How does an antibody grip a surface that mixes greasy side chains, acidic groups and exposed loop backbone? Nonpolar patches need covering, while polar groups need new hydrogen-bond partners for the water they lose. That is the problem posed by this site on Arabidopsis thaliana SD3-1, a G-type lectin S-receptor-like serine/threonine-protein kinase.

Target sequence: EIQLGSKLVVGENTLWVSNNGDFALGFFNPPGLLNRFSIGIWFNSNSIPYDQRKVVWVAGAGVVVSDNSSYFELTRNGELVLFDSLLGVPVWNSKTNRFSVSSALLRDDGNLVLLKDREEIVWQSFG

Starting antibody Fv: VH: QVQLQESGPGLVKPSQTLSLTCSFSGGSISSGGYYVGWIRQPSGKGLEWLAHIYYSGSTSYNPSLKSRLTISKDTSKNQVSLKITSVTAADTAVYFCARVRYDWFRGYSSMDVWGQGTLVTVSS VL: DIQMTQSTSSLSASVGDRVTITCRASQSISNYLSWYQQKPGKAVKLLIYDASNLETGVPSRFSGSGSGTDYTLTISSLQQEDFATYFCQQYDNLPLTFGQGTKLEIK

Here is the predicted structure of the unmutated complex.
């Protein structure tokens, strides 16, 4: 379960992982791009090299940020925000600041969900 | 230990197509985590990146030459090829292939293994 | 395109000398910079990646430093085998571009 204020940063080796470990969410460099990074969810198999793992979702249909400590944050207002620190602007957000989001969860089916009262889904990546 | 070897025609006439081959030994071009790139160096000049290809088939080209370049791979021969169409004297150079590191999290990095280069002269 | 400039085309030095080779980018490249060594008849050798990280198997007398637009390769005590041409290369954005090279010669 992902708490408000949680943050992933380009270049740090941290991921949000589903409870059973089958899915991971993090920054990756899409092949063919240079110094450009997307947030994606992929099937998390130790036996398969990362670049061969199936990506099931990408934030903002594949928007990218530069490596300059750019980040992906679940804000204290309950928004998911992808921020390009070189440009100084968000490039994507979930637009959920009025939804009373209490937390996020990467589910065991690979769906990232935002929860109200830790149970009601008010936003989801597969929607 | 991975080794790369370029081969090419040595001499090519203007307006013809230049074909180059990079052969891998000690490793596979089908391995993830690497691109293969082509770089050239005209006599007495600096290095110029031409193209690279990822094992999945994704390609990138130097925009200044993009209309004349084709990079491809042949997994069964463990080879990467470059074609340059409509060559002129300006294409006379030593041509290198190189393996380029790629990491899912950190991205493209550096050219960690190079071939020794092959000279191509464009002359009538 | 990002232009990489090595303002010095040739340096003369003696074995045991400390040598510094500089490289300037036309815009910030966020430490996405490699240094290479080129000798006639031999494959080009990677020395430094990410501006300051020493490649495995490269002697510790080689080091890299810098940030933003200005980068430096230092050889702390020259050896006979270090006389070669040195290139910087950026990988912050396509097209990949190289400095013109600095040839290090015996004094």
């Amino acid at each position: 379960e992902i708490q408000l204020g949680s943050k992933l940063v380009v270049g740090e080796n941290t991921l949000w992982v589903s409870n059973n470990g089958d899915f991971a969410l993090g920054f990756f460099n899409p092949p063919g791009l240079l110094n450009r990074f997307s947030i994606g969810i992929w099937f998390n198999s130790n036996s398969i090299p990362y670049d061969q793992r199936k990506v099931v979702w990408v934030a903002g249909a594949g928007v990218v940020v530069s490596d300059n400590s750019s980040y992906f944050e679940l804000t204290r207002n309950g928004e998911l925000v992808l921020f390009d620190s070189l440009l100084g602007v968000p490039v994507w957000n979930s637009k959920t600041n009025r939804f009373s989001v209490s937390s996020a969860l990467l589910r065991d089916d690979g769906n990232l969900v935002l929860l109200k009262d830790r149970e009601e889904i008010v936003w989801q990546s597969f929607g | 230990q991975v080794q790369l070897q370029e081969s090419g025609p040595g001499l090519v006439k203007p307006s013809q197509t230049l074909s180059l081959t990079c052969s891998f030994s000690g490793g596979s071009i089908s391995s993830g985590g690497y691109y293969v790139g082509w770089i050239r160096q005209p006599s007495g000049k600096g290095l110029e990146w031409l193209a690279h290809i990822y094992y999945s088939g994704s390609t990138s080209y130097n925009p200044s030459l993009k209309s004349r370049l084709t990079i491809s791979k042949d997994t069964s021969k463990n080879q990467v090829s470059l074609k340059i169409t409509s060559v002129t004297a300006a294409d006379t150079a030593v041509y290198f292939c190189a393996r380029v590191r790629y990491d899912w999290f950190r991205g493209y990095s550096s050219m960690d293994v190079w071939g020794q280069g092959t000279l191509v002269t464009v002359s009538s | 395109d990002i232009q990489m400039t090595q303002s010095t085309s040739s340096l003369s030095a003696s074995v045991g000398d400390r040598v510094t080779i500089t490289c300037r980018a036309s815009q910030s490249i966020s430490n996405y910079l490699s240094w290479y060594q080129q000798k006639p008849g031999k494959a080009v050798k990677l020395l430094i990646y990410d501006a300051s990280n020493l490649e495995t198997g490269v002697p510790s007398r080689f080091s890299g430093s810098g940030s933003g637009t200005d980068y430096t390769l230092t050889i702390s005590s020259l050896q006979q085998e270090d006389f070669a041409t040195y290139f910087c290369q950026q990988y912050d954005n396509l097209p990949l571009t190289f400095g013109q090279g600095t040839k290090l010669e015996i004094k």

All structures and binding outcomes here are computed, not measured. Antibody residues carry H: or L: for the heavy or light chain, target residues have no prefix, and numbering is sequential along each chain.

At the start, H:Trp104 and H:Phe105 in CDR-H3 lie against a patch that includes Trp42 and Tyr50. Other antibody loops meet Asp51 and the stretch from Pro31 to Asn35. Each mutant is built from and compared with the parent, the best design so far.

## Mutant 1

Is predicted binding weaker or stronger with H:Ser31→Thr/L:Asp92→Asn?

Result: Neither, so the parent stays. Position H:31 makes no lasting target contact with either side chain. In CDR-L3, L:92 still hydrogen-bonds to Asn35, now through its backbone.

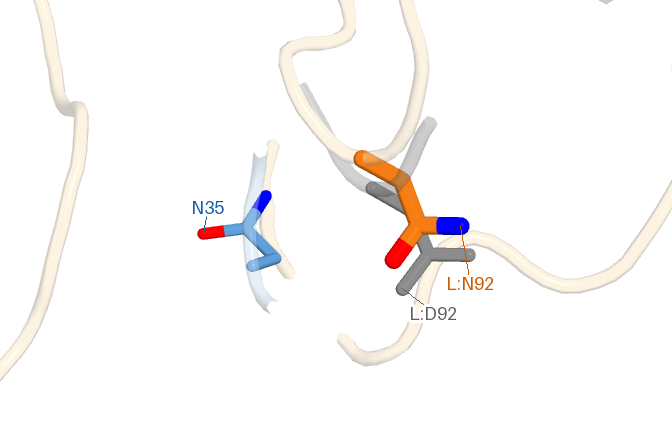
L:Asp92→Asn beside Asn35, with the old side chain gray, the new one orange and the target blue. Each close-up shows one of several predicted models, with close polar atoms joined by dashes; a bond that most other predictions lack is treated as absent in the text.

## Mutant 2

What does H:Gly33→Asn/H:Phe105→Trp/L:Asp92→Ala do to binding?

Result: Predicted binding becomes much weaker, and the mutant is dropped. In the parent, H:Gly33 grazes Asp51, H:Phe105 rests against Leu15, Trp42 and Tyr50, and L:Asp92 hydrogen-bonds to Asn35. The mutant cannot be placed reliably on the target. Crowding or a lost hydrogen bond could be responsible, but no single mutation can be blamed.

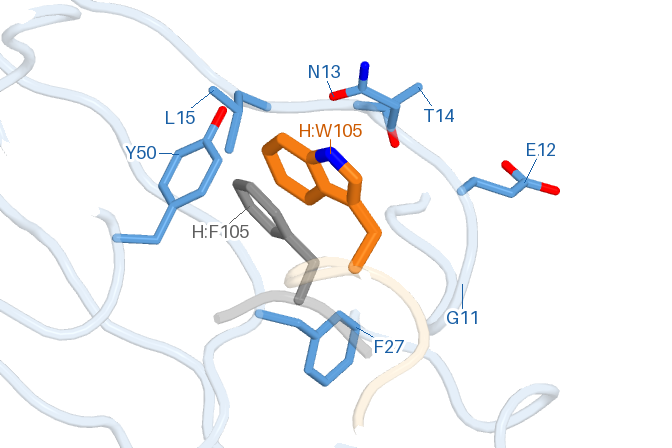
H:Phe105→Trp with target residues Gly11 through Leu15, Phe27 and Tyr50.

## Mutant 3

Does H:Ser31→Thr alone outperform the parent?

Result: No, predicted binding is on par, and the parent stays. Threonine adds a methyl group in CDR-H1 but, like serine, finds no steady partner. A hydrogen bond appears elsewhere, between L:Ser30 and Asn68, without evident benefit.

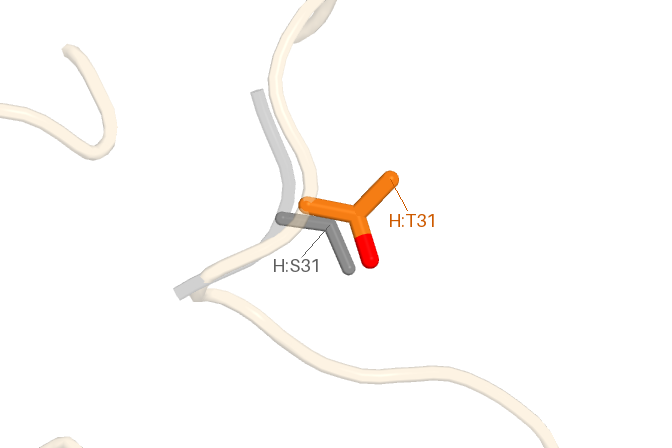
H:Ser31→Thr, with no target residue close enough to draw.

## Mutant 4

Would H:Gly32→Ser tighten or loosen the grip?

Result: Neither, by prediction, and the parent is kept. Glycine only brushes Asp51 and Gln52, whereas serine hydrogen-bonds to both and leans on Gln52. Contacts also grow around Pro31 and Gly32, but H:Tyr54 and H:Tyr55 lose packing in the Asp51 region. The gains and losses may cancel.

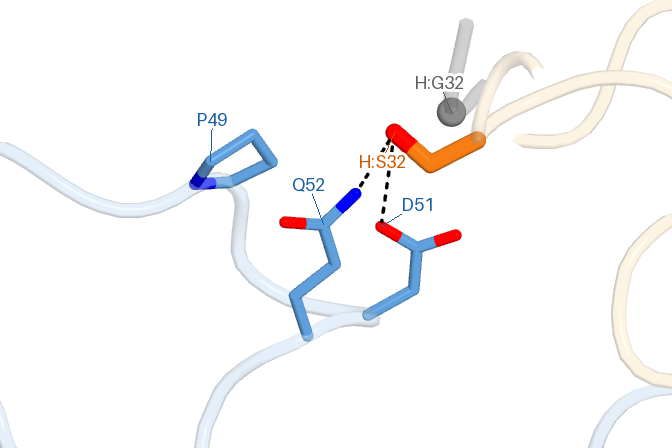
H:Gly32→Ser with Pro49, Asp51 and Gln52.

## Mutant 5

Could H:Gly32→Ser/L:Asp92→Asn cost the antibody some grip?

Result: No, the modelled grip tightens, and this becomes the parent. H:Ser32 turns glycine's glancing contact into a hydrogen bond to Asp51 and packing against Gln52, this time at no cost to the tyrosines. L:Asn92 keeps the hydrogen bond to Asn35 and also nestles against it. A neutral amide can both donate and accept hydrogen bonds, which may suit that partner. Neither mutation helps in its earlier setting, so the benefit seems to need the pair.

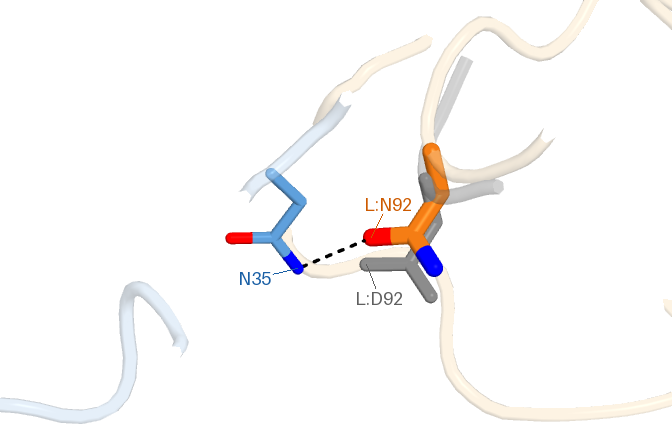
L:Asp92→Asn next to Asn35.

## Mutant 6

Does L:Leu94→Tyr/L:Leu96→Tyr lose or gain affinity?

Result: It loses a great deal of predicted affinity and is discarded. In the parent, L:Leu94 sits against Leu34, which L:Leu96 only skims. The mutant has no trustworthy bound structure, so overcrowding by the larger rings is only a guess.

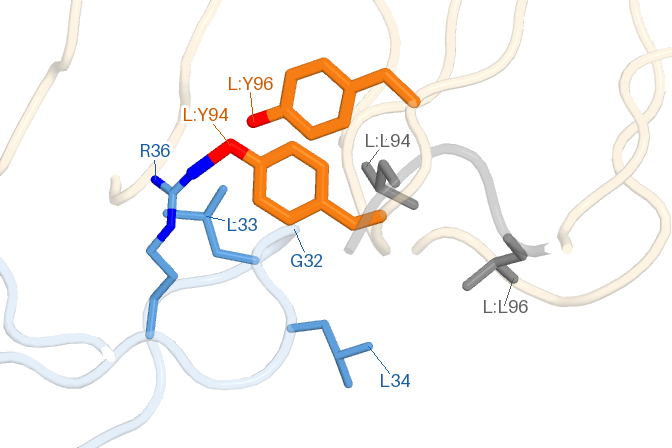
L:Leu94→Tyr/L:Leu96→Tyr with Gly32, Leu33, Leu34 and Arg36.

## Mutant 7

Weaker or stronger: the antibody with H:Ser31→Thr/H:Ser60→Asn/L:Leu94→Tyr?

Result: Stronger in the prediction, and all three mutations carry forward. H:Ser60 hardly reaches the target's Gly32, but the longer asparagine presses against it and hydrogen-bonds to its backbone. L:Tyr94 does likewise while preserving leucine's contact with Leu34. H:Thr31 still has no stable contact.

Glycine leaves its backbone accessible, so polar groups reaching it plausibly explain the gain, though their shares cannot be separated. Since tyrosine fits at L:94 here, suspicion for mutant 6 shifts to L:Tyr96 or the pairing of rings.

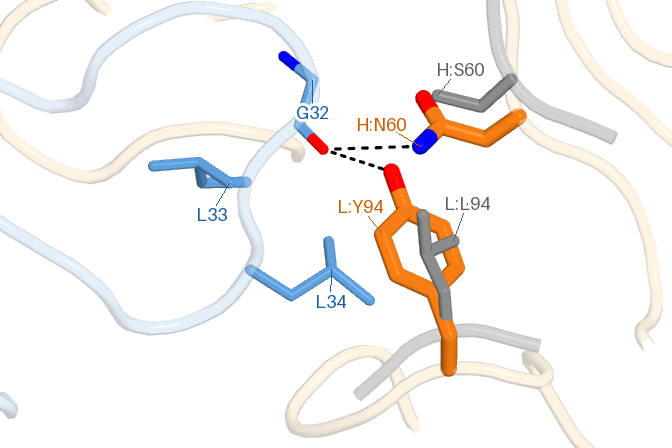
H:Ser60→Asn/L:Leu94→Tyr with Gly32, Leu33 and Leu34.

## Mutant 8

What consequence does L:Ser30→Arg/L:Tyr94→Asn have for binding?

Result: Computed binding becomes far weaker, so the parent stands. Arginine replaces serine's faint contacts with a salt bridge to Asp67 and a hydrogen bond to the Val10 backbone. However, L:Asn94 gives up tyrosine's hold on Gly32 and only grazes Leu34 and Asn35. The antibody shifts, breaking hydrogen bonds from H:Tyr35 to Gly32 and H:Tyr54 to Asp51. Either mutation could drive that movement.

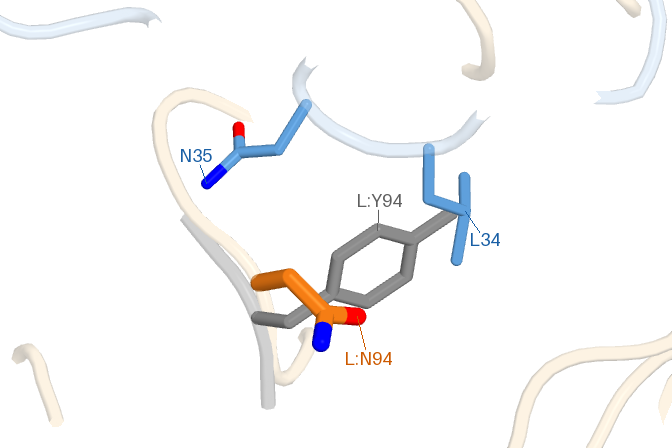
L:Tyr94→Asn near Leu34 and Asn35, with the parent overlaid on the new pose.

## Mutant 9

Is it fair to say that H:Ser109→Glu/H:Ser110→Ala outperforms the parent?

Result: No, predicted performance is level, and neither mutation is kept. These CDR-H3 positions make no sustained target contact before or after. New contacts elsewhere, including H:Phe105 against Leu15, bring no clear advantage.

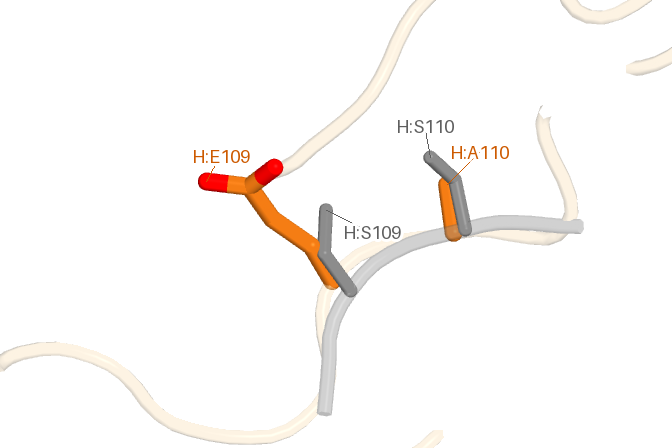
H:Ser109→Glu/H:Ser110→Ala, with no target residue near enough to show.

## Mutant 10

Would H:Ser58→Ile/H:Ser109→Glu tighten or loosen the hold?

Result: Neither is expected, so the parent remains. In CDR-H2, isoleucine reaches Pro31, which serine does not engage, while H:109 stays without a partner. A hydrocarbon side chain is a reasonable match for proline's ring, but apparently not enough here.

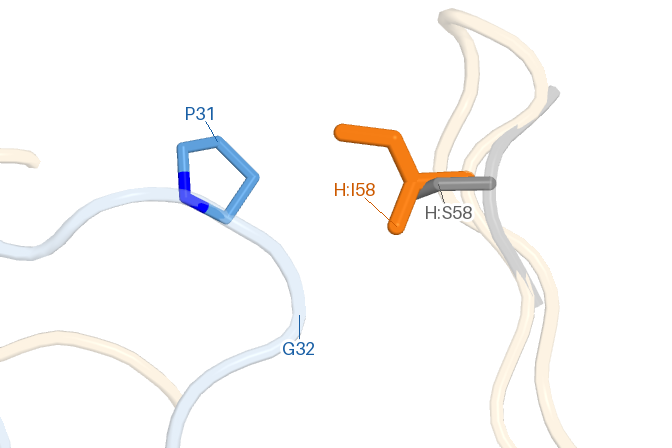
H:Ser58→Ile with Pro31 and Gly32.

## Mutant 11

Could H:Ser58→Ile alone cost some grip?

Result: No, the predicted grip stays as before, as does the parent. Isoleucine again adds the Pro31 contact, while contacts around Asp51 and Gln52 reshuffle. This suggests that the glutamate in mutant 10 is not masking a benefit.

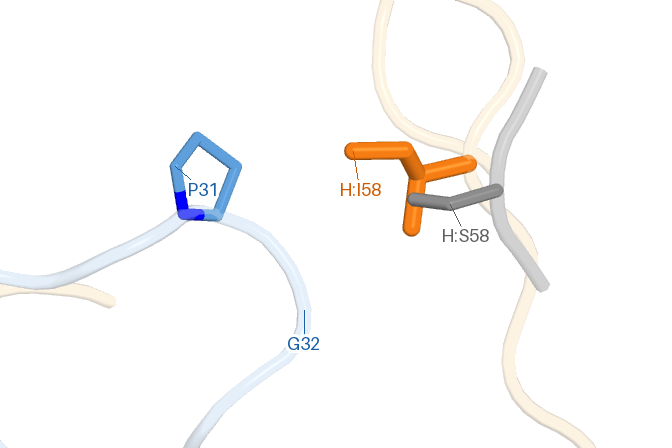
H:Ser58→Ile beside the target's Pro31 and Gly32.

## Mutant 12

Does H:Gly27→Phe/H:Ser58→Ile lose or gain affinity relative to the parent?

Result: It gains predicted affinity and becomes the parent. H:Ile58 meets Pro31 once more, and H:27 has no steady target contact as glycine or phenylalanine. Comparison with mutant 11 points to H:Phe27, at least alongside isoleucine, but the contacts do not explain why. Replacing a flexible glycine might steady CDR-H1.

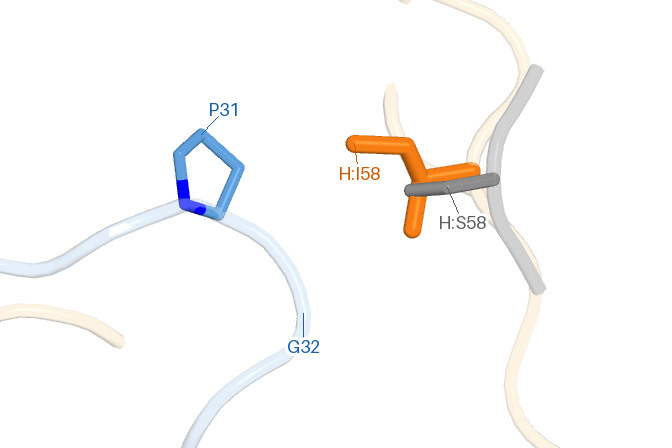
H:Ser58→Ile shown near Pro31 and Gly32.

## Mutant 13

Is binding weaker or stronger with H:Tyr54→Lys/L:Asn92→Ser?

Result: Much weaker, as modelled, and the parent is retained. Lysine forms a salt bridge with Asp51, but tyrosine both hydrogen-bonds to that acid and covers Pro31. L:Ser92 trades the Asn35 contacts for a hydrogen bond from its backbone to Arg36. The antibody moves, and CDR-H1 loses hydrogen bonds to Asp51 and Gly32. As in mutant 8, a new charge pair seems poor compensation for a disturbed interface.

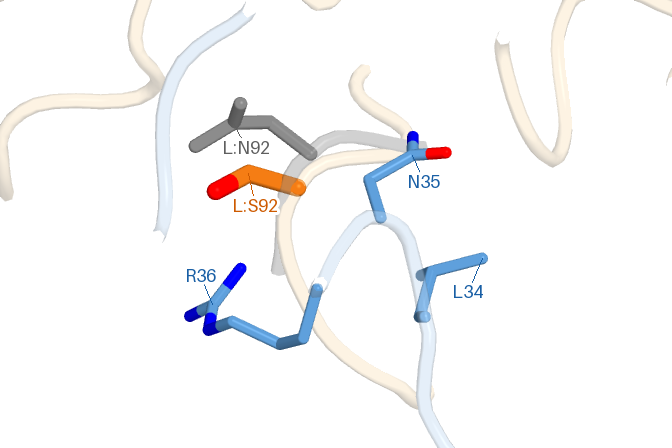
L:Asn92→Ser with Leu34, Asn35 and Arg36.

## Mutant 14

Does H:Ile29→Phe/H:Ser109→Glu/H:Ser110→Ala outperform the parent?

Result: No, computed binding is comparable, and the parent stays. None of these positions engages the target consistently, before or after. Elsewhere, H:Thr31 and H:Tyr55 gain hydrogen bonds to Gln52 and Asp51 respectively, while H:Ser32 loses its packing against Gln52.

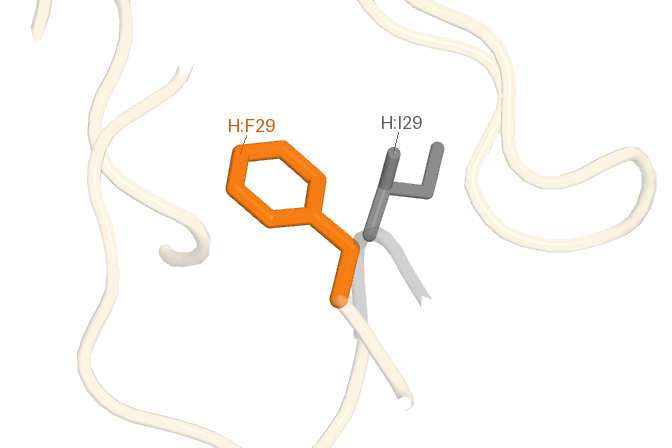
H:Ile29→Phe, with no target residue within drawing range.

## What this target wants

The best design is mutant 12, predicted to bind far better than the start, with a confidently modelled interface. It carries H:Gly27→Phe/H:Ser31→Thr/H:Gly32→Ser/H:Ser58→Ile/H:Ser60→Asn/L:Asp92→Asn/L:Leu94→Tyr.

Final sequence: VH: QVQLQESGPGLVKPSQTLSLTCSFSGFSISTSGYYVGWIRQPSGKGLEWLAHIYYSGITNYNPSLKSRLTISKDTSKNQVSLKITSVTAADTAVYFCARVRYDWFRGYSSMDVWGQGTLVTVSS VL: DIQMTQSTSSLSASVGDRVTITCRASQSISNYLSWYQQKPGKAVKLLIYDASNLETGVPSRFSGSGSGTDYTLTISSLQQEDFATYFCQQYNNYPLTFGQGTKLEIK

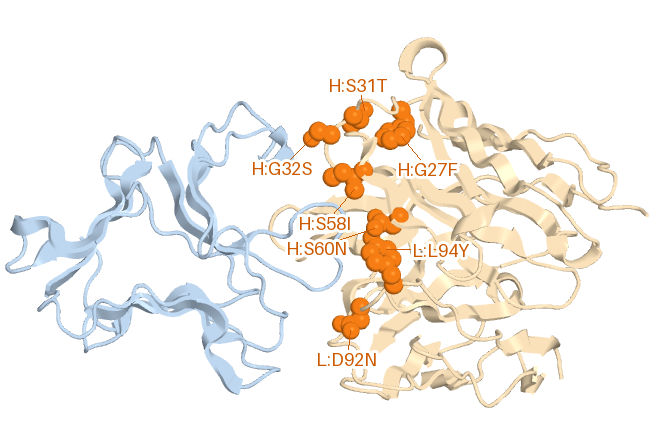
The final complex, with the target pale blue, the antibody pale orange and side chains that differ from the start as orange spheres.

The predictions favor an aromatic core surrounded by neutral residues that both pack and hydrogen-bond. H:Trp104 and H:Phe105 cover Trp42 and Tyr50, while H:Trp104 and H:Tyr102 bond to the Asn29 backbone. H:Tyr54 spans Pro31 and Asp51, and L:Tyr32 and H:Arg106 meet Asp67.

Around that core, the favored design reaches the Gly32 backbone with H:Tyr35, H:Asn60 and L:Tyr94, whose ring also covers Leu34. It pairs a small hydroxyl side chain at H:32, facing Asp51, with an amide at L:92, facing Asn35. Nonpolar H:Ile58 fits against Pro31, though a gain appears only with H:Phe27, outside the interface.

The predictions disfavor trading the tyrosines at H:54 or L:94 for lysine or asparagine, even when the mutant gains a salt bridge. They also caution against adding bulk at H:33, H:105 or L:96, and against shrinking L:92. Each warning comes from combined mutations, so it marks a risk rather than an isolated cause.